A leucine on one of the target's helices, met by a cluster of binder leucines, is the landmark of this site. The target is a (2Fe-2S) ferredoxin domain-containing protein from Methylobacterium, and the design is a 73-residue minibinder. All structures and changes in binding here are computed, not measured in the lab.

Target sequence: MSGSGDVQRRRPKAASAPWNDLVVVCAKCAKRQGIGKVRKDLKRALKRTRPDRKVRVVETGCLGLCPKRSLTFATAASLRAGRLVVLDPATEAEAMAQVLVPDPAS

Starting binder: GDDWKLEGVFDPNPDDDDEAKGTLIKKGDNLIITFDYKGRITTFIYPATNNPLRMLLIFMEAIMRFMQLLAQQ

Backbone model:
Amino acid sequence: MSGSGDVQRRRPKAASAPWNDLVVVCAKCAKRQGIGKVRKDLKRALKRTRPDRKVRVVETGCLGLCPKRSLTFATAASLRAGRLVVLDPATEAEAMAQVLVPDPAS
Amino acid sequence: GDDWKLEGVFDPNPDDDDEAKGTLIKKGDNLIITFDYKGRITTFIYPATNNPLRMLLIFMEAIMRFMQLLAQQ
Repeated sequence: MSGSGDVQRRRPKAASAPWNDLVVVCAKCAKRQGIGKVRKDLKRALKRTRPDRKVRVVETGCLGLCPKRSLTFATAASLRAGRLVVLDPATEAEAMAQVLVPDPAS
Repeated sequence: GDDWKLEGVFDPNPDDDDEAKGTLIKKGDNLIITFDYKGRITTFIYPATNNPLRMLLIFMEAIMRFMQLLAQQ
């Protein structure tokens, strides 16, 4: 019995894999829009739309793009594409969740 | 710039109310990322880059690794 460095054990440990389900939101943009609970509302919505994943919402300082009347986000996917995600603050939290962490193709 | 930095706030453990504060600082050839959670400091060091979107991606990777370390305790 040896080899913790061995190839995969019989079962995958998805819970121990790096999470690539982070959503970063610009806290400055959220405060400017008067939406002080964006992180909490989005986290709650993501639990409903993607209960199969542990998505964390991170509030950061300015991401370098803070358009007026908008919320600015980043995900691993958007950053790999060289993009930030800009959404209308009036967007419902569940709709935001769908854009930021879309369902797998059905 | 040489001393570009980014701060982030998140909840690493949904079972408590404590927030973690992450800070990324570019110093010379290194990105130094620290997490302060419940008064404990955890530090990750990565090679620097001048691309701001890549620095943000590295910051996100460090956050995920930090949460993985906490989950494995």

That leucine is target Leu79, part of a hydrophobic surface that includes Leu22, Val24, Val58 and Leu63. The binder lays its helix across this surface and pairs its first strand with the backbone of target Glu59 and Gly61. The following loop meets target Arg39, Lys43 and Arg56.

In the first step, Leu57Trp/Ile63Trp appears to compromise predicted binding severely. On the binder helix, Leu57 rests against target Ala76 and Leu79, and Ile63 against target Leu22 and Val58. The variant cannot be placed reliably, which suggests that at least one site lacks room for tryptophan.

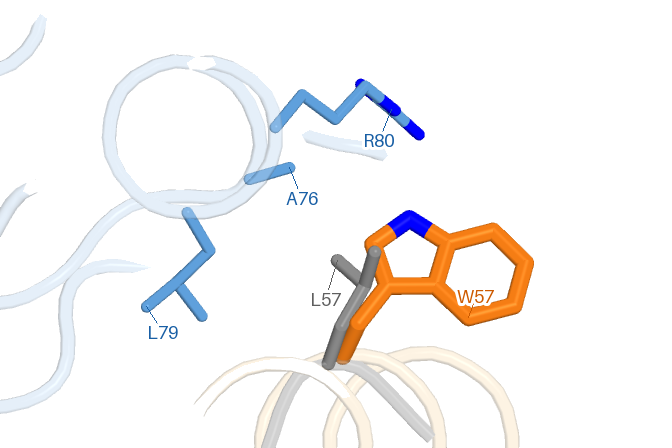
Leu57Trp is overlaid on the earlier pose, with the old side chain gray, the new one orange, and target Ala76, Leu79 and Arg80 blue. Here and below, any dashes link polar atoms that lie close in one sampled model; the discussion ignores those that don't recur across predictions.

The next step makes the substitutions Gly8Ala/Val9Thr/Gln68Lys, and predicted binding is about the same. Strand position 8 still only grazes the target, and Thr9 keeps the backbone hydrogen bond to target Glu59, which needs no particular side chain. Helix position 68 loses a marginal touch on target Pro18. The starting design remains the running best.

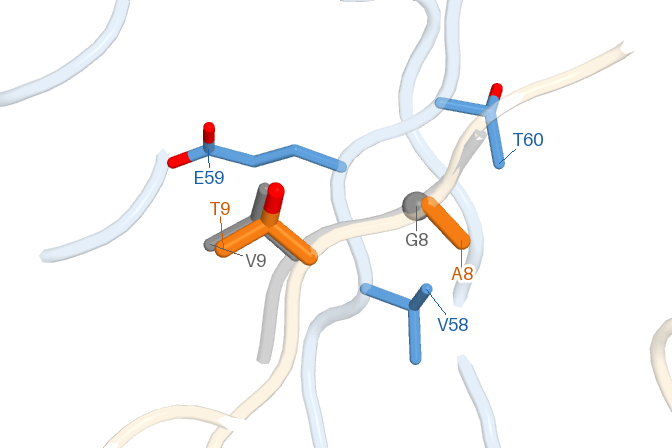
Val9Thr and Gly8Ala are shown with target Val58, Glu59 and Thr60.

Met67Lys/Gln68Glu is expected to weaken the complex greatly. Binder Met67, near the helix end, lies against target Arg56, so lysine there may bring like charges together. The variant has no dependable pose to confirm this, and Glu68 may contribute.

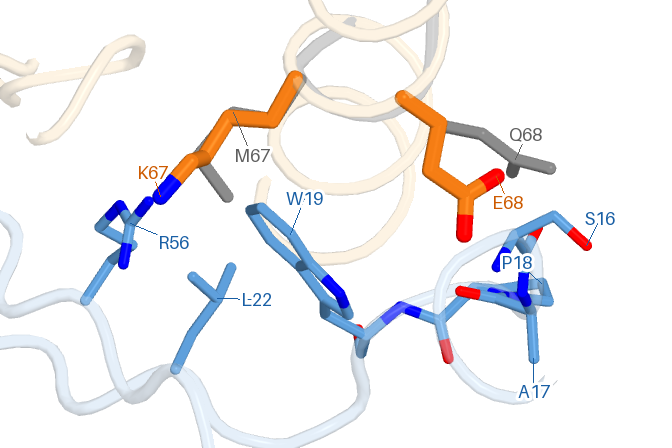
Met67Lys/Gln68Glu is overlaid on the earlier pose near target Pro18, Trp19, Leu22 and Arg56.

For Phe10Leu/Asp11Pro, the predicted effect on binding is unfavorable. Leu10 on the strand still reaches target Val58, and Pro11 in the loop retains the backbone hydrogen bond to target Arg56. However, the aspartate's salt bridges to target Arg39 and Lys43 are gone, a loss that new hydrogen bonds elsewhere apparently fail to offset.

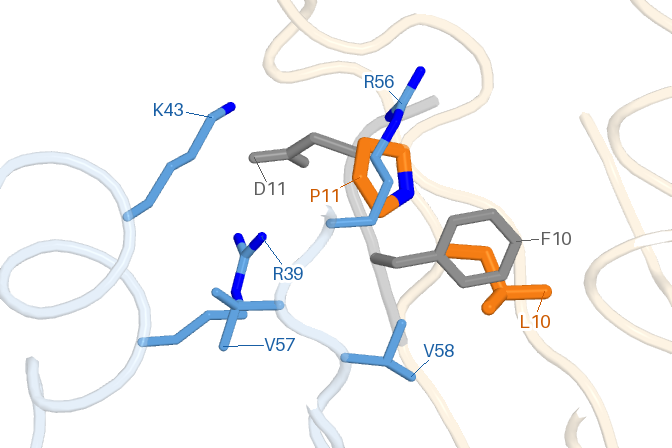
Asp11Pro and Phe10Leu are shown with target Arg39, Lys43, Arg56 and Val58.

When it comes to Glu7Lys/Gly8Ala, modelled binding stays about where it was. Strand position 7 holds target Gly61 through its backbone, which may explain why reversing the charge is tolerated. Ala8, like glycine, only brushes the target.

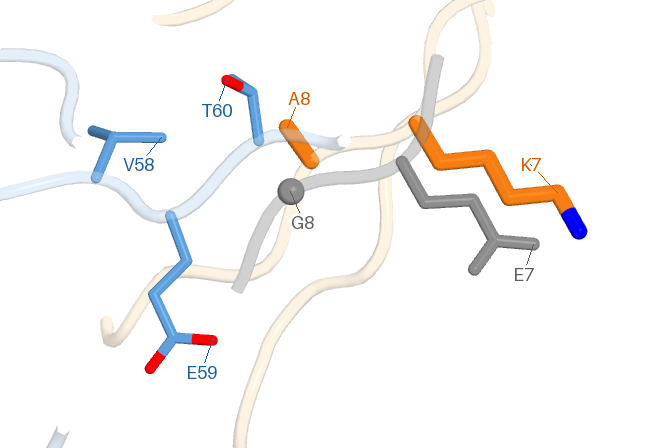
Glu7Lys/Gly8Ala is shown beside target Val58, Glu59 and Thr60.

Val9Lys/Glu19Trp/Leu57Ala appears to boost predicted binding, and becomes the running best. Binder Lys9 keeps its backbone bond to target Glu59 and now also leans on that residue. In the binder loop, Trp19 exchanges a salt bridge with target Arg39 for packing against Arg39 and Glu59, a role suited to a broad, flat ring. These gains plausibly outweigh two losses: binder Ala57 no longer reaches target Ala76, and binder Asp11 loses its bridge to target Lys43.

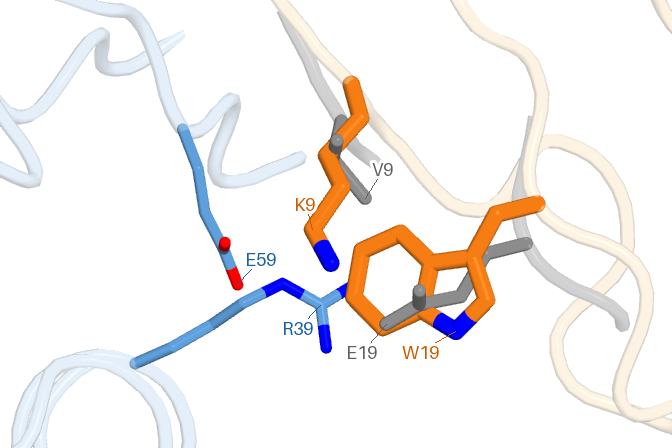
Val9Lys and Glu19Trp are shown with target Arg39 and Glu59.

That design then receives Pro52Arg/Ala57Leu. The predicted outcome is an improvement, and both substitutions carry forward. Helix position 52 has no stable contact before or after, while the restored Leu57 again covers target Ala76 as well as Leu79. Binder Leu6, Leu53 and Met60 also gain packing. Fuller hydrophobic coverage is a likely explanation, though neither substitution is tested alone.

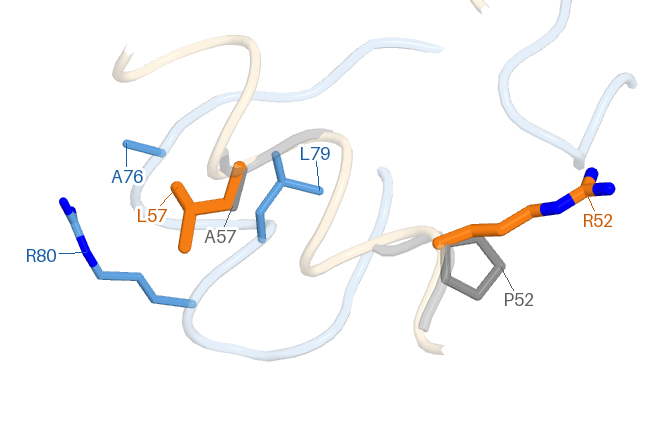
Ala57Leu and Pro52Arg are shown with target Ala76, Leu79 and Arg80, the old binder overlaid on the new pose.

Gly8Trp/Phe10Ile is expected to leave the complex about as stable, and is not kept. On the binder strand, Trp8 settles against target Val58 and Thr60, Ile10 maintains contact with Val58, and Lys9 gains a salt bridge to target Glu59. The contacts do not explain why these additions bring no benefit.

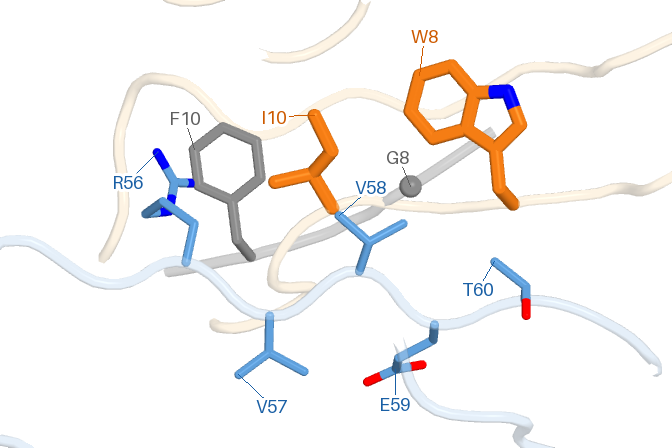
Phe10Ile and Gly8Trp are shown along target Arg56 through Thr60.

With Leu56Phe/Leu57Lys, the computed effect is strongly unfavorable for binding. Both helix leucines touch target Leu79, with Leu56 also reaching target Leu63 and Leu57 target Ala76. No trustworthy pose emerges for the variant. Extra bulk, a charge on a nonpolar patch, or both could be responsible.

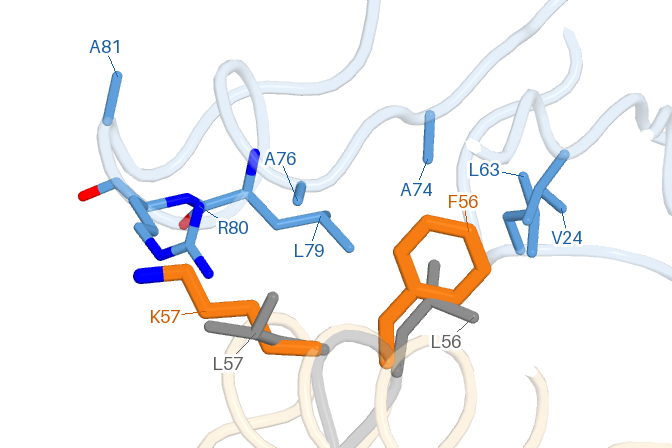
Leu56Phe/Leu57Lys is overlaid on the earlier pose near target Leu63, Ala76 and Leu79.

As for Ile41Thr/Thr42Glu, predicted binding hardly moves, and the running best stands. Both positions lie on the binder's fourth strand and make no lasting target contact in either form, which probably explains why added polarity matters little.

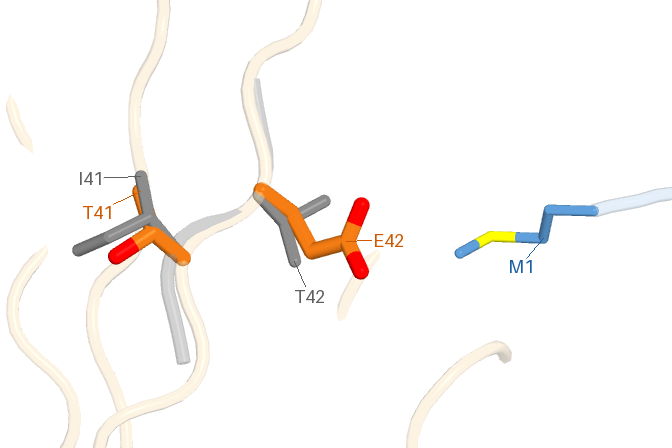
Ile41Thr/Thr42Glu is shown with target Met1, the old binder overlaid on the new pose.

Ile41Ser/Phe44Tyr appears neutral in the prediction and is also set aside. These fourth-strand positions each gain a hydroxyl group, but neither engages the target consistently before or after.

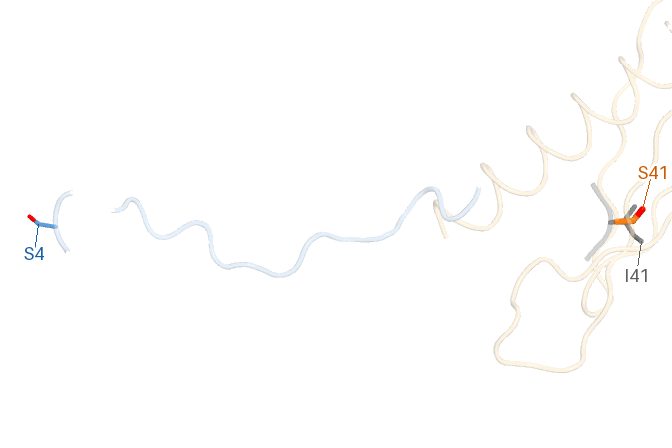
Ile41Ser is shown with target Ser4.

Another step introduces Arg40Leu/Phe59Tyr, and the outcome is a steep decline in predicted binding. Position 40 on the fourth strand has no regular target partner either way, and helix position 59 loses only a faint touch on target Thr60. The contacts do not account for so large a drop, though a disturbance of the binder's own fold is possible.

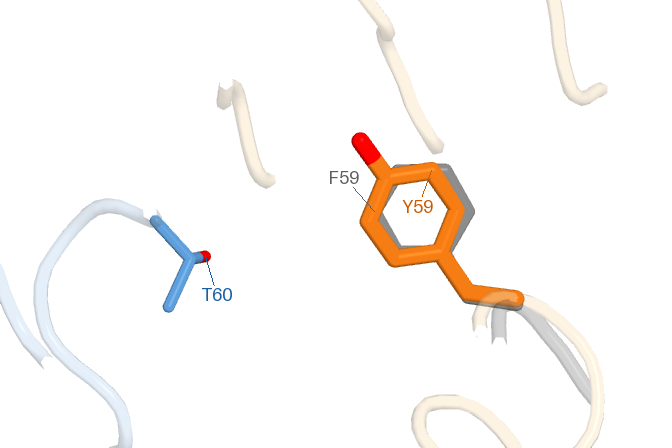
Phe59Tyr is shown with target Thr60.

Glu7Arg/Phe10Leu is expected to weaken the complex sharply. Binder Arg7 gives up the backbone bond to target Gly61, forms a salt bridge with target Glu59 and sits near the like charge of target Arg39. Leu10 slips off target Val58, the pose shifts, and binder Lys9 loses its backbone bond too. A new salt bridge seems a poor exchange for strand pairing.

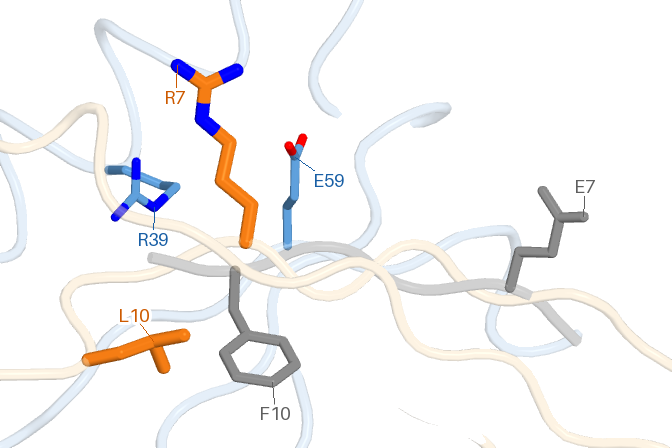
Glu7Arg/Phe10Leu is shown with target Arg39 and Glu59, the old binder overlaid on the new pose.

Turning to Gly8Ala/Asp11Asn, modelled binding gets better, and this becomes the running best. By now binder Asp11 only skims target Arg39, Lys43 and Arg56, whereas the asparagine forms a hydrogen bond to Arg39. Ala8 makes little contact and appears earlier in neutral steps, so Asn11 is the likelier contributor, although it is never isolated.

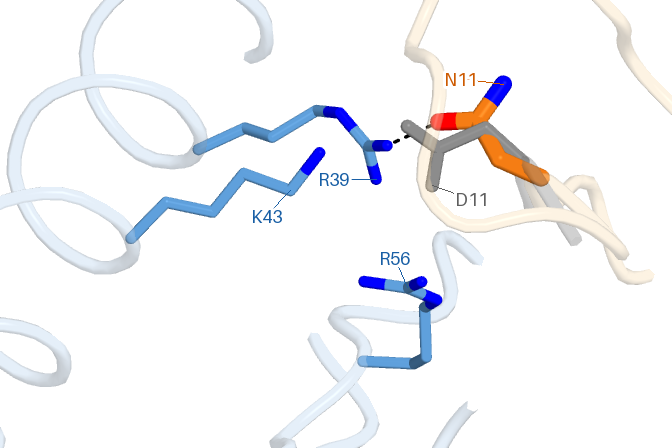
Asp11Asn is shown with target Arg39, Lys43 and Arg56.

Glu7Lys/Lys9Ile/Trp19Glu appears to compromise predicted binding. Both strand positions keep their backbone bonds, but binder Glu19 scarcely reaches target Arg39, where tryptophan covers both Arg39 and Glu59. Losing the ring is a plausible cause, and losing the lysine beside target Glu59 may also matter.

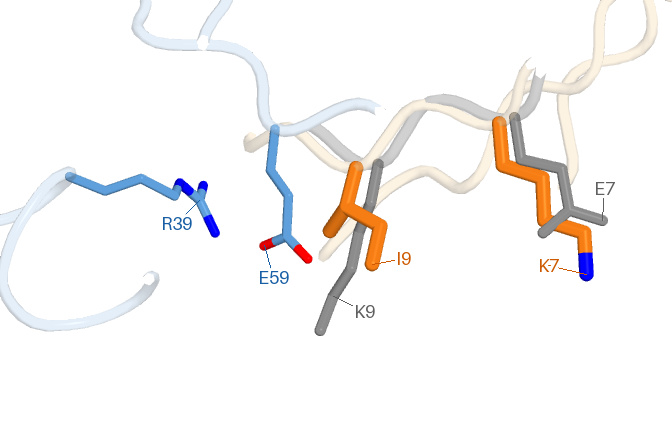
Lys9Ile and Glu7Lys are shown with target Arg39 and Glu59.

The running best is next given Lys9Ile/Met67Ile, and the predicted outcome is a large decline. Ile9 still bonds to the backbone of target Glu59, and Ile67 still touches target Arg56. Binder Leu6 loses target Leu63, while binder Asp15 gains a salt bridge to target Lys47. These modest differences leave the size of the decline unexplained.

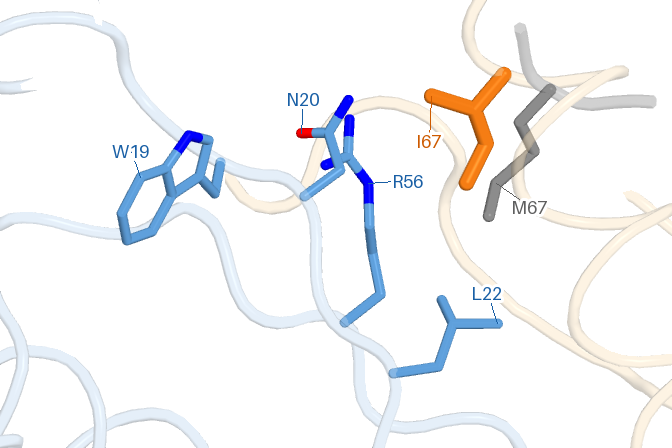
Met67Ile is shown with target Trp19, Asn20, Leu22 and Arg56.

The best design overall carries Gly8Ala/Val9Lys/Asp11Asn/Glu19Trp/Pro52Arg. It is predicted to bind far better than the start, with a confidently modelled interface.

Final binder: GDDWKLEAKFNPNPDDDDWAKGTLIKKGDNLIITFDYKGRITTFIYPATNNRLRMLLIFMEAIMRFMQLLAQQ

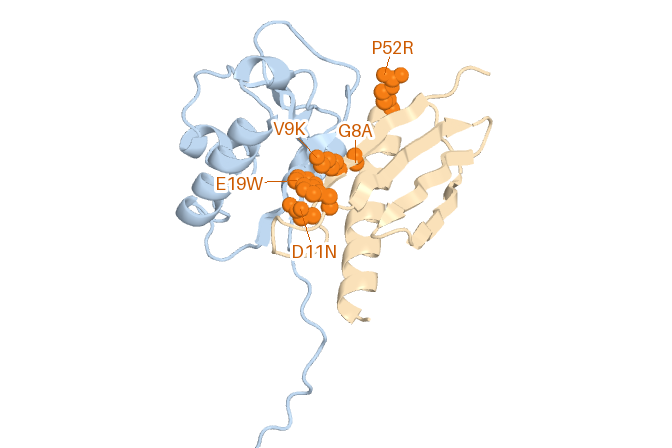
The whole final complex is shown with the target pale blue, the binder pale orange, and side chains that differ from the start as orange spheres.

The predictions favor a binder helix with medium-sized hydrophobic side chains: Leu53, Leu56 and Leu57 around target Leu79, then Met60, Ile63 and Met64 around target Leu22, and Met67 against target Arg56. They also favor a strand whose positions 7 and 9 pair with the backbone of target Gly61 and Glu59, with Leu6 alongside and phenylalanine, or possibly isoleucine, at position 10 on target Val58. Around target Arg39 and Glu59, the preferred combination is a long Lys9, a hydrogen-bonding Asn11 and an aromatic Trp19. Binder Asp16 and Glu61 add salt bridges to target Lys43 and Arg80, respectively.

The predictions disfavor variants that put large rings or lysine on the helix's contact face, or that break the strand pairing. Binder Ile9, Leu10, Pro11, Leu40, Tyr59 and Ile67 occur only in steps that fare worse, but always alongside other substitutions, so their individual effects remain uncertain.